# Mutational analysis of a minibinder against a short-chain dehydrogenase/reductase

The target was a short-chain type dehydrogenase/reductase from Pentapetalae.

Target sequence: MVGGLKPGFGAYAASKAAVETMVKILAKELKGTAITANCVAPGPIATEMFFNGKTEEMVQKVIDESPLSRLGETKDVAPFVGFLATDASEWINGQVIRVNGGYC

Starting binder sequence: HHSAALGVIIFPGGRAMARLRAAAPRAAEEGDEELAARVKRRLREIMIFRLLPDLSEEELDEFVDEVYEAIVEYYRRRRQ

Structure prediction before any mutation:
């Protein structure tokens, strides 16, 4: 709830756009170093913080909106982050990559 | 209202990861738990700098372990 925005929707969108811009700029600033920079954007993950303050109905709504009909877990995201650390991913640079099961 | 969940992980790659790429598979192959812990601590530092809103310390440690194992498995299959 930033700046009076209803559930922080505008602040969320602005923050996301800012991160996308920063990653592209960082990749360009690293020209000549052979260092890459990327961003991973997970969807809803089954964590203590996610469940805190939510009714079962609220949780089910998130599940229903998820194309794969479940919440994510850290193990759904970690393999991709690990891949970004390897030499096989060096051509991926300056990107925001959503690893979210198709959620939004 | 935190549907951005884990937020965003900014992750350096390429040459920034060269030492981790060498160290992780070596630590696993040799059973060098101290080296493995140093690699995991470095991975944790990188990710914490960018993102923490939804992970407890225990959940973050699990995530770091999972990332570390993915790196190790990648290089194990390539027989590096």
């Amino acid at each position: 709830m930033v700046g009076g925005l209803k559930p922080g929707f505008g602040a969320y969108a602005a923050s996301k756009a800012a991160v996308e811009t920063m990653v592209k700029i960082l990749a360009k600033e690293l020209k000549g170093t052979a260092i890459t920079a990327n961003c991973v954007a997970p969807g809803p993950i089954a964590t203590e913080m996610f469940f805190n303050g939510k009714t079962e109905e609220m949780v089910q709504k998130v599940i229903d909106e998820s194309p794969l009909s479940r919440l994510g877990e850290t193990k759904d995201v970690a393999p991709f982050v690990g891949f970004l650390a390897t030499d096989a991913s060096e051509w991926i640079n300056g990107q925001v990559i959503r690893v979210n099961g198709g959620y939004c | 209202h935190h549907s951005a969940a884990l937020g965003v992980i900014i992750f350096p790659g390429g040459r920034a990861m060269a030492r981790l790429r060498a160290a992780a598979p070596r630590a696993a192959e040799e059973g060098d738990e101290e080296l493995a812990a140093r690699v995991k601590r470095r991975l944790r530092e990188i990710m914490i700098f960018r993102l923490l809103p939804d992970l407890s310390e225990e959940e973050l440690d699990e995530f770091v372990d999972e990332v570390y194992e993915a790196i190790v498995e990648y290089y194990r299959r390539r027989r590096q």

All structures were computed rather than measured, so every effect on binding is a prediction.

## 1. Ala16→Pro

Once Ala16→Pro was made in the starting design, the first baseline, the predicted interaction with the target was undermined. Ala16, in the binder's first helix, had rested against target Ile35, whereas proline found no lasting partner. The binder shifted, and its first strand lost backbone hydrogen bonds to target Asn38 and Val40. Proline lacks an amide hydrogen and restricts the backbone, so it may have distorted the junction of strand and helix.

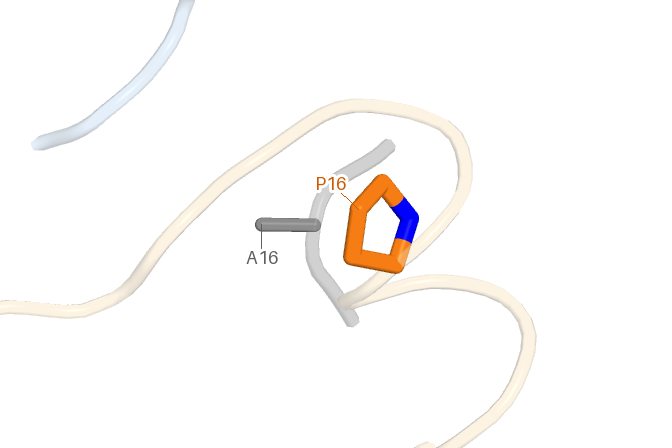
Ala16→Pro, with the old binder laid onto the new pose, the old side chain gray and the new one orange; target residues, otherwise blue, are too distant to be drawn. Only one of the repeated predictions is pictured each time, with dashes for its possible hydrogen bonds; the text goes by what most predictions agree on, which may be fewer bonds.

## 2. Asp54→Ser and Tyr74→Gln

The predicted affinity of the candidate with Asp54→Ser and Tyr74→Gln sank below the baseline. Binder loop position 54 exchanged contact with target Met49 for a backbone hydrogen bond to Thr47. In the binder's third helix, Tyr74 had lain against target Thr86 and Ala88, but glutamine only grazed the surface. The pose moved and strand pairing was lost. Removal of the aromatic ring was a plausible cause, although neither mutation was tested alone.

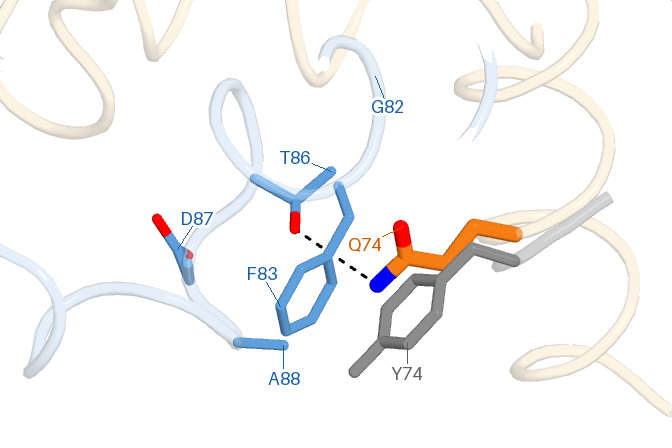
Tyr74→Gln beside target Gly82, Phe83, Thr86, Asp87 and Ala88.

## 3. Glu45→Arg

Placed in the baseline, Glu45→Arg appeared favorable to predicted binding, and it was carried forward. Neither side chain at this position in the binder's second helix made a persistent target contact, so the contacts did not explain the gain.

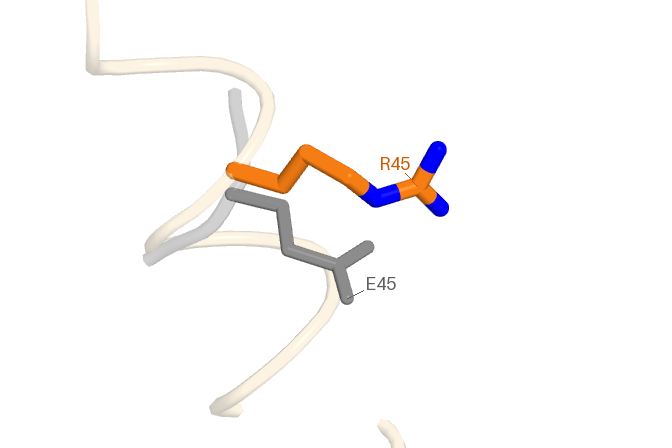
Glu45→Arg, with no target residue near enough to be drawn.

## 4. Ser3→Val and Tyr75→Asp

With Ser3→Val and Tyr75→Asp introduced, the modelled interaction weakened. Binder Ser3, in the N-terminal loop, had only brushed target Lys54. Binder Tyr75, in the third helix, had contacted target Thr86 and hydrogen-bonded to Asp87. Neither replacement held a contact, and the binder shifted. The shorter aspartate probably could not reach as far and may have been repelled by target Asp87, though valine could also have contributed.

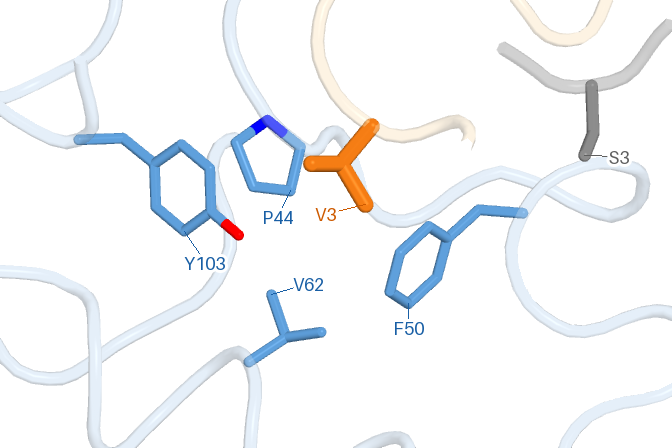
Ser3→Val, with the old binder laid onto the new pose, near target Pro44, Phe50, Val62 and Tyr103.

## 5. Gly14→Leu and Leu51→Trp

The computed affinity of the candidate with Gly14→Leu and Leu51→Trp fell far below the baseline. Binder position 14, just after the first strand, lost its backbone hydrogen bond to target Thr36. The binder's loop residue Leu51 had sat against target Ser15, Lys16 and Val19, whereas tryptophan met Pro42, Ile45 and Val77 in a displaced pose. Both mutations added bulk, and either might have been too large for the original arrangement.

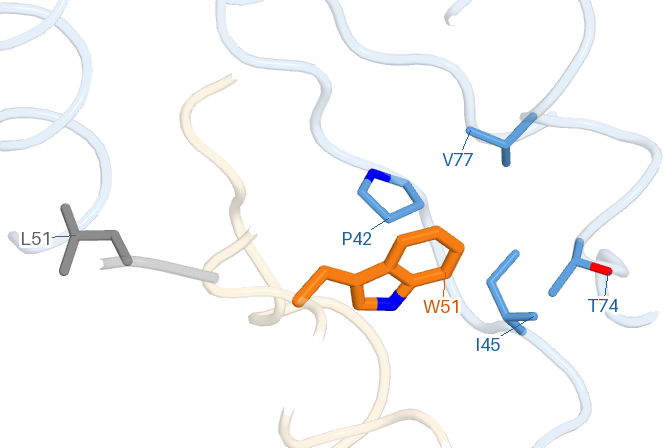
Leu51→Trp, with the old binder laid onto the new pose, near target Pro42, Ile45, Thr74 and Val77.

## 6. Leu6→Ile and Phe11→Asn

Leu6→Ile and Phe11→Asn together seemed unfavorable to predicted binding. Binder Phe11, in the first strand, had paired its backbone with target Asn38 and set its ring against Val81, Leu84 and Ala85; asparagine merely skimmed target Ile35. Binder loop position 6 lost its contact with target Gly43, and the pose changed. A small polar amide would be expected to suit the hydrophobic patch poorly, but its effect was not isolated.

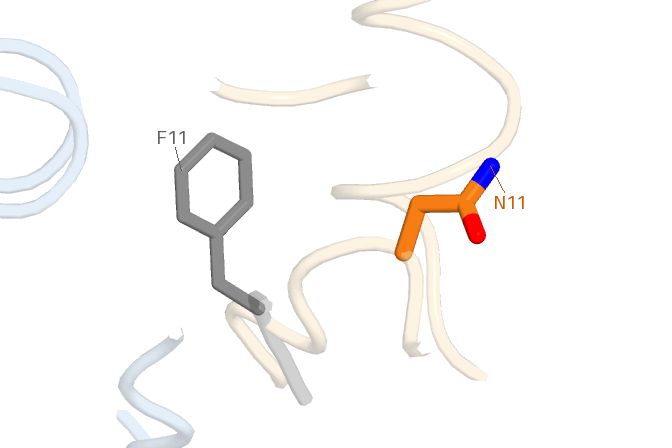
Phe11→Asn, with the old binder laid onto the new pose and no target residue near enough to be drawn.

## 7. Val8→Glu and Pro12→Leu

Once Val8→Glu and Pro12→Leu were made, the predicted interaction was strengthened, and both entered the baseline. At binder loop position 8, glutamate kept valine's contacts with target Lys16 and Cys39 and also reached Glu20 and Ala41. Attraction to the lysine may have offset the nearby like charge of Glu20. In the binder's first strand, Pro12 had scarcely met target Thr36, while leucine settled against Ala37. Proline fits strands poorly, so its removal offered another possible explanation.

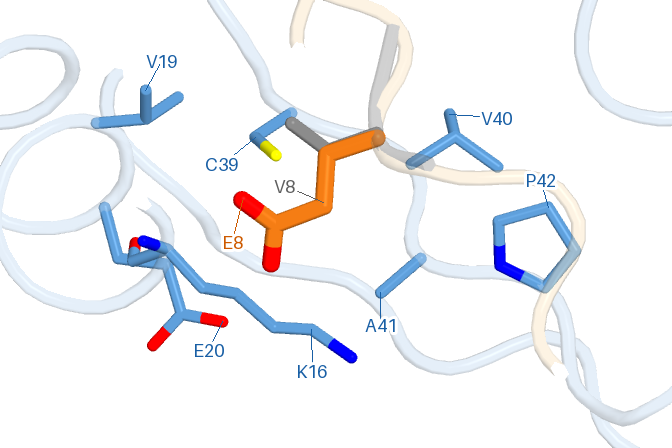
Val8→Glu among target Lys16, Val19, Glu20, Cys39 and Ala41.

## 8. Glu66→Gln and Val67→Ala

The predicted affinity of the candidate with Glu66→Gln and Val67→Ala rose above the baseline, and both third-helix mutations were retained. Glutamine preserved glutamate's hydrogen bonds to target Thr74 and the Lys75 backbone. Alanine still touched target Ala78 but no longer reached Val81. Elsewhere, binder Phe49 gained contact with target Val19, and binder Tyr75 with target Asp87, while some other contacts lapsed. Reduced charge or bulk may have let the helix settle better.

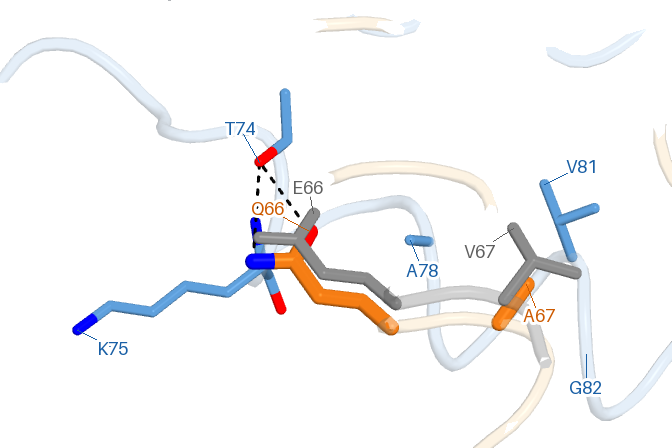
Glu66→Gln and Val67→Ala facing target Thr74, Lys75, Ala78, Val81 and Gly82.

## 9. Leu6→Met and Ile48→Gln

In the new baseline, Leu6→Met with Ile48→Gln appeared strongly unfavorable to predicted binding. Binder Leu6 had nestled against target Pro42 and Ile45 while forming a backbone hydrogen bond with Gly43. Methionine contacted target Pro42 and Pro44 and lacked that bond. In the binder's second strand, position 48 lost only a glancing contact with target Leu26. The polar glutamine may have disturbed the binder's own packing, which the target contacts could not reveal.

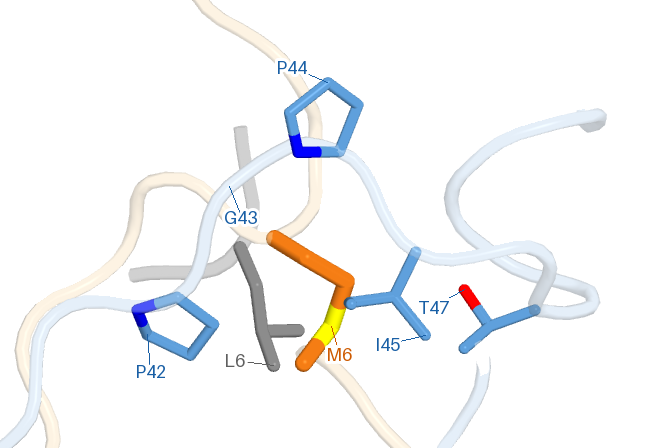
Leu6→Met beside target Pro42, Gly43, Pro44, Ile45 and Thr47.

## 10. Ser3→His and Leu6→Met

After Ser3→His and Leu6→Met were introduced, the modelled interaction was weaker than in the baseline. Binder position 3 had no stable target partner before or after. Methionine only brushed target Pro42 and Gly43, losing both the Ile45 contact and the backbone hydrogen bond. This pointed to a looser loop around binder position 6, without excluding an effect of the histidine.

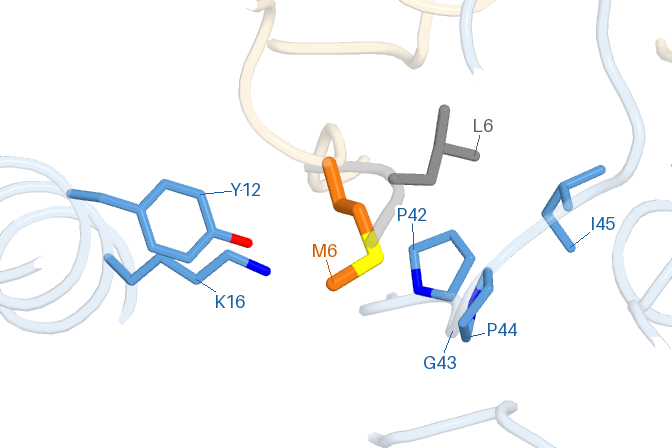
Leu6→Met with target Tyr12, Lys16 and Pro42 to Ile45.

## 11. Leu6→Met and Met17→Asn

The expected affinity of the candidate with Leu6→Met and Met17→Asn dropped below the baseline. Binder Met6 kept contact with target Pro42 and Ile45 but again lacked the Gly43 bond. In the binder's first helix, Asn17 still touched target Ala85 and added a hydrogen bond to its backbone. That bond apparently did not make up for the altered loop or the loss of a hydrophobic side chain.

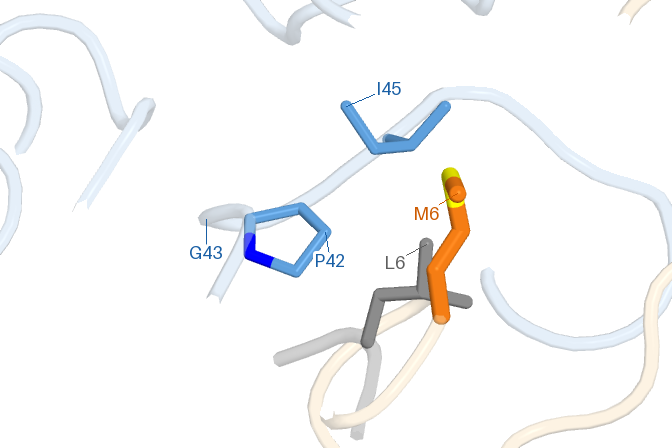
Leu6→Met against target Pro42, Gly43 and Ile45.

## 12. Met17→Asn and Met47→Ile

Met17→Asn and Met47→Ile, placed together in the baseline, seemed detrimental to predicted binding. Binder Asn17 again hydrogen-bonded to target Ala85, and binder loop position 47, previously without a partner, reached target Val81. These local gains did not explain the decline. It may instead have reflected losses elsewhere, as binder Phe49 left target Val19 and binder Tyr75 lost packing and a hydrogen bond with target Asp87.

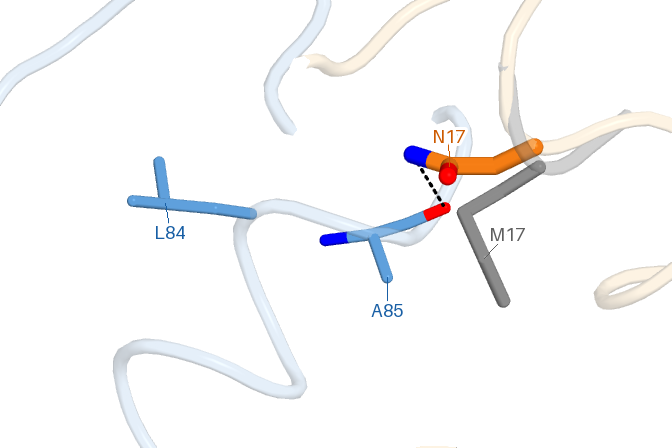
Met17→Asn beside target Leu84 and Ala85.

## 13. Ala5→His

Once Ala5→His was made, the computed interaction was undermined. Alanine, in the binder's N-terminal loop, had fitted against target Gly43, whereas histidine made only marginal contact with target Tyr12 and Pro42. Binder Ile10 and Phe49 also parted from target Val23 and Val19, respectively. Glycine permits a close approach, which probably suited a methyl group better than an imidazole ring.

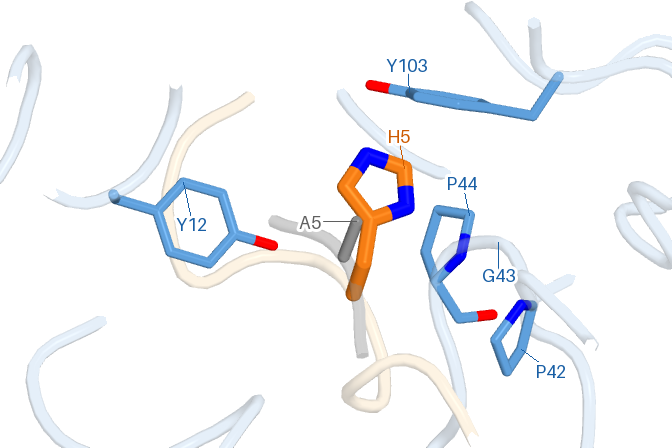
Ala5→His near target Tyr12, Pro42, Gly43, Pro44 and Tyr103.

## 14. Ser3→His and Ala5→His

The predicted affinity of the candidate with Ser3→His and Ala5→His fell below the baseline. Binder His3 found a contact with target Val62 that serine had lacked, but position 5 again lost target Gly43. Since Ala5→His had been unfavorable alone, it was the likelier cause, and the new contact did not rescue it.

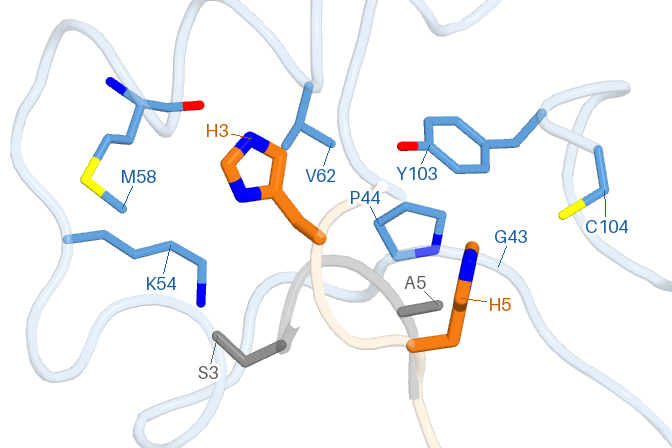
Ser3→His and Ala5→His, with the old binder laid onto the new pose, near target Gly43, Pro44, Lys54, Val62 and Tyr103.

## 15. Leu6→Met

On its own, Leu6→Met appeared unfavorable to predicted binding. Contact with target Pro42 and Ile45 survived, but the backbone hydrogen bond with Gly43 disappeared, as in every candidate carrying this mutation. Branched leucine may have positioned the binder's loop better than flexible methionine. The decline was smaller than in candidate 9, suggesting that Ile48→Gln had added a penalty there.

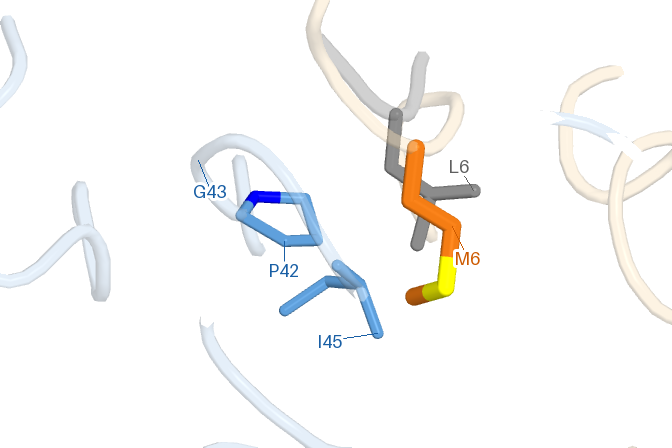
Leu6→Met next to target Pro42, Gly43 and Ile45.

## 16. Phe11→Val and Gln66→Glu

With Phe11→Val and Gln66→Glu in place, the predicted interaction was greatly weakened. Binder Val11 kept the backbone bond with target Asn38 and contact with Val81, but exchanged Val40 for Leu84 and Ala85. The reversion at binder position 66 left its contacts unchanged. Binder Met17 and Arg21 lost interactions with target Ala85 and Thr86, so the smaller strand residue may have repositioned the first helix, although the restored negative charge could also have mattered.

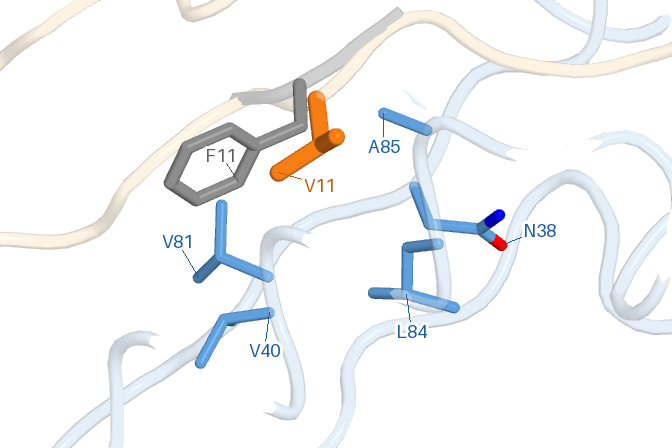
Phe11→Val among target Asn38, Val40, Val81, Leu84 and Ala85.

## The resulting design

Candidate 8 was the best overall, carrying Val8→Glu, Pro12→Leu, Glu45→Arg, Glu66→Gln and Val67→Ala. Its predicted binding was far better than that of the starting design, and its interface was modelled with confidence.

Final binder sequence: HHSAALGEIIFLGGRAMARLRAAAPRAAEEGDEELAARVKRRLRRIMIFRLLPDLSEEELDEFVDQAYEAIVEYYRRRRQ

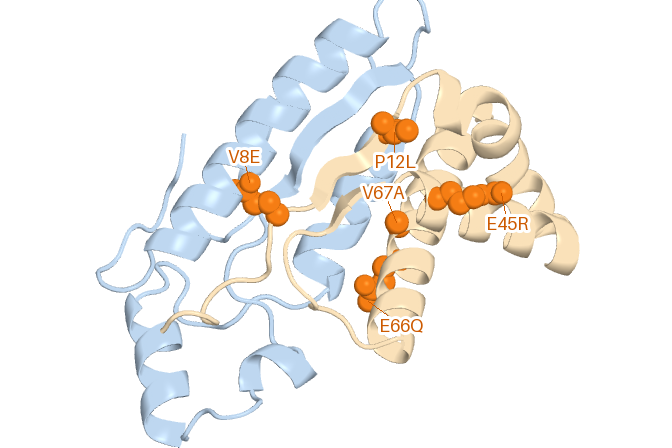
The final complex, with the target pale blue, the binder pale orange and side chains that differ from the start as orange spheres.

## What the predictions favored

The predictions favored a binder strand paired with the target's own, through backbone hydrogen bonds from binder Ile9, Phe11 and Gly13 to target Val40, Asn38 and Thr36. Hydrophobic side chains accompanied this pairing, with an aromatic ring at binder position 11 and leucine at 12. The preceding binder loop fared best with a small Ala5 and a branched Leu6 beside target Gly43, and it accommodated Glu8, which formed a salt bridge with target Lys16 in the final model.

The binder's third helix covered the target from Thr74 to Ala88. The preferred version combined hydrophobic Phe63 and Ile71, a neutral hydrogen-bonding Gln66, a small Ala67, and tyrosines at 74 and 75. Binder Met17 and Arg21 engaged the region around target Ala85, while binder Phe49 and Leu51 lay along the target helix bearing Lys16 and Val19. Arginine was preferred at binder position 45 despite having no steady contact.

The clearest binder substitutions to avoid were proline at 16, histidine at 5 and methionine at 6, each unfavorable alone. Paired mutations argued more tentatively against small or polar residues at 11, added bulk at 14 and 51, polar residues at 17 and 48, and removal of either tyrosine at 74 or 75. Overall, the predictions favored preserving the strand pairing and the backbone bond to target Gly43 over gaining isolated new contacts.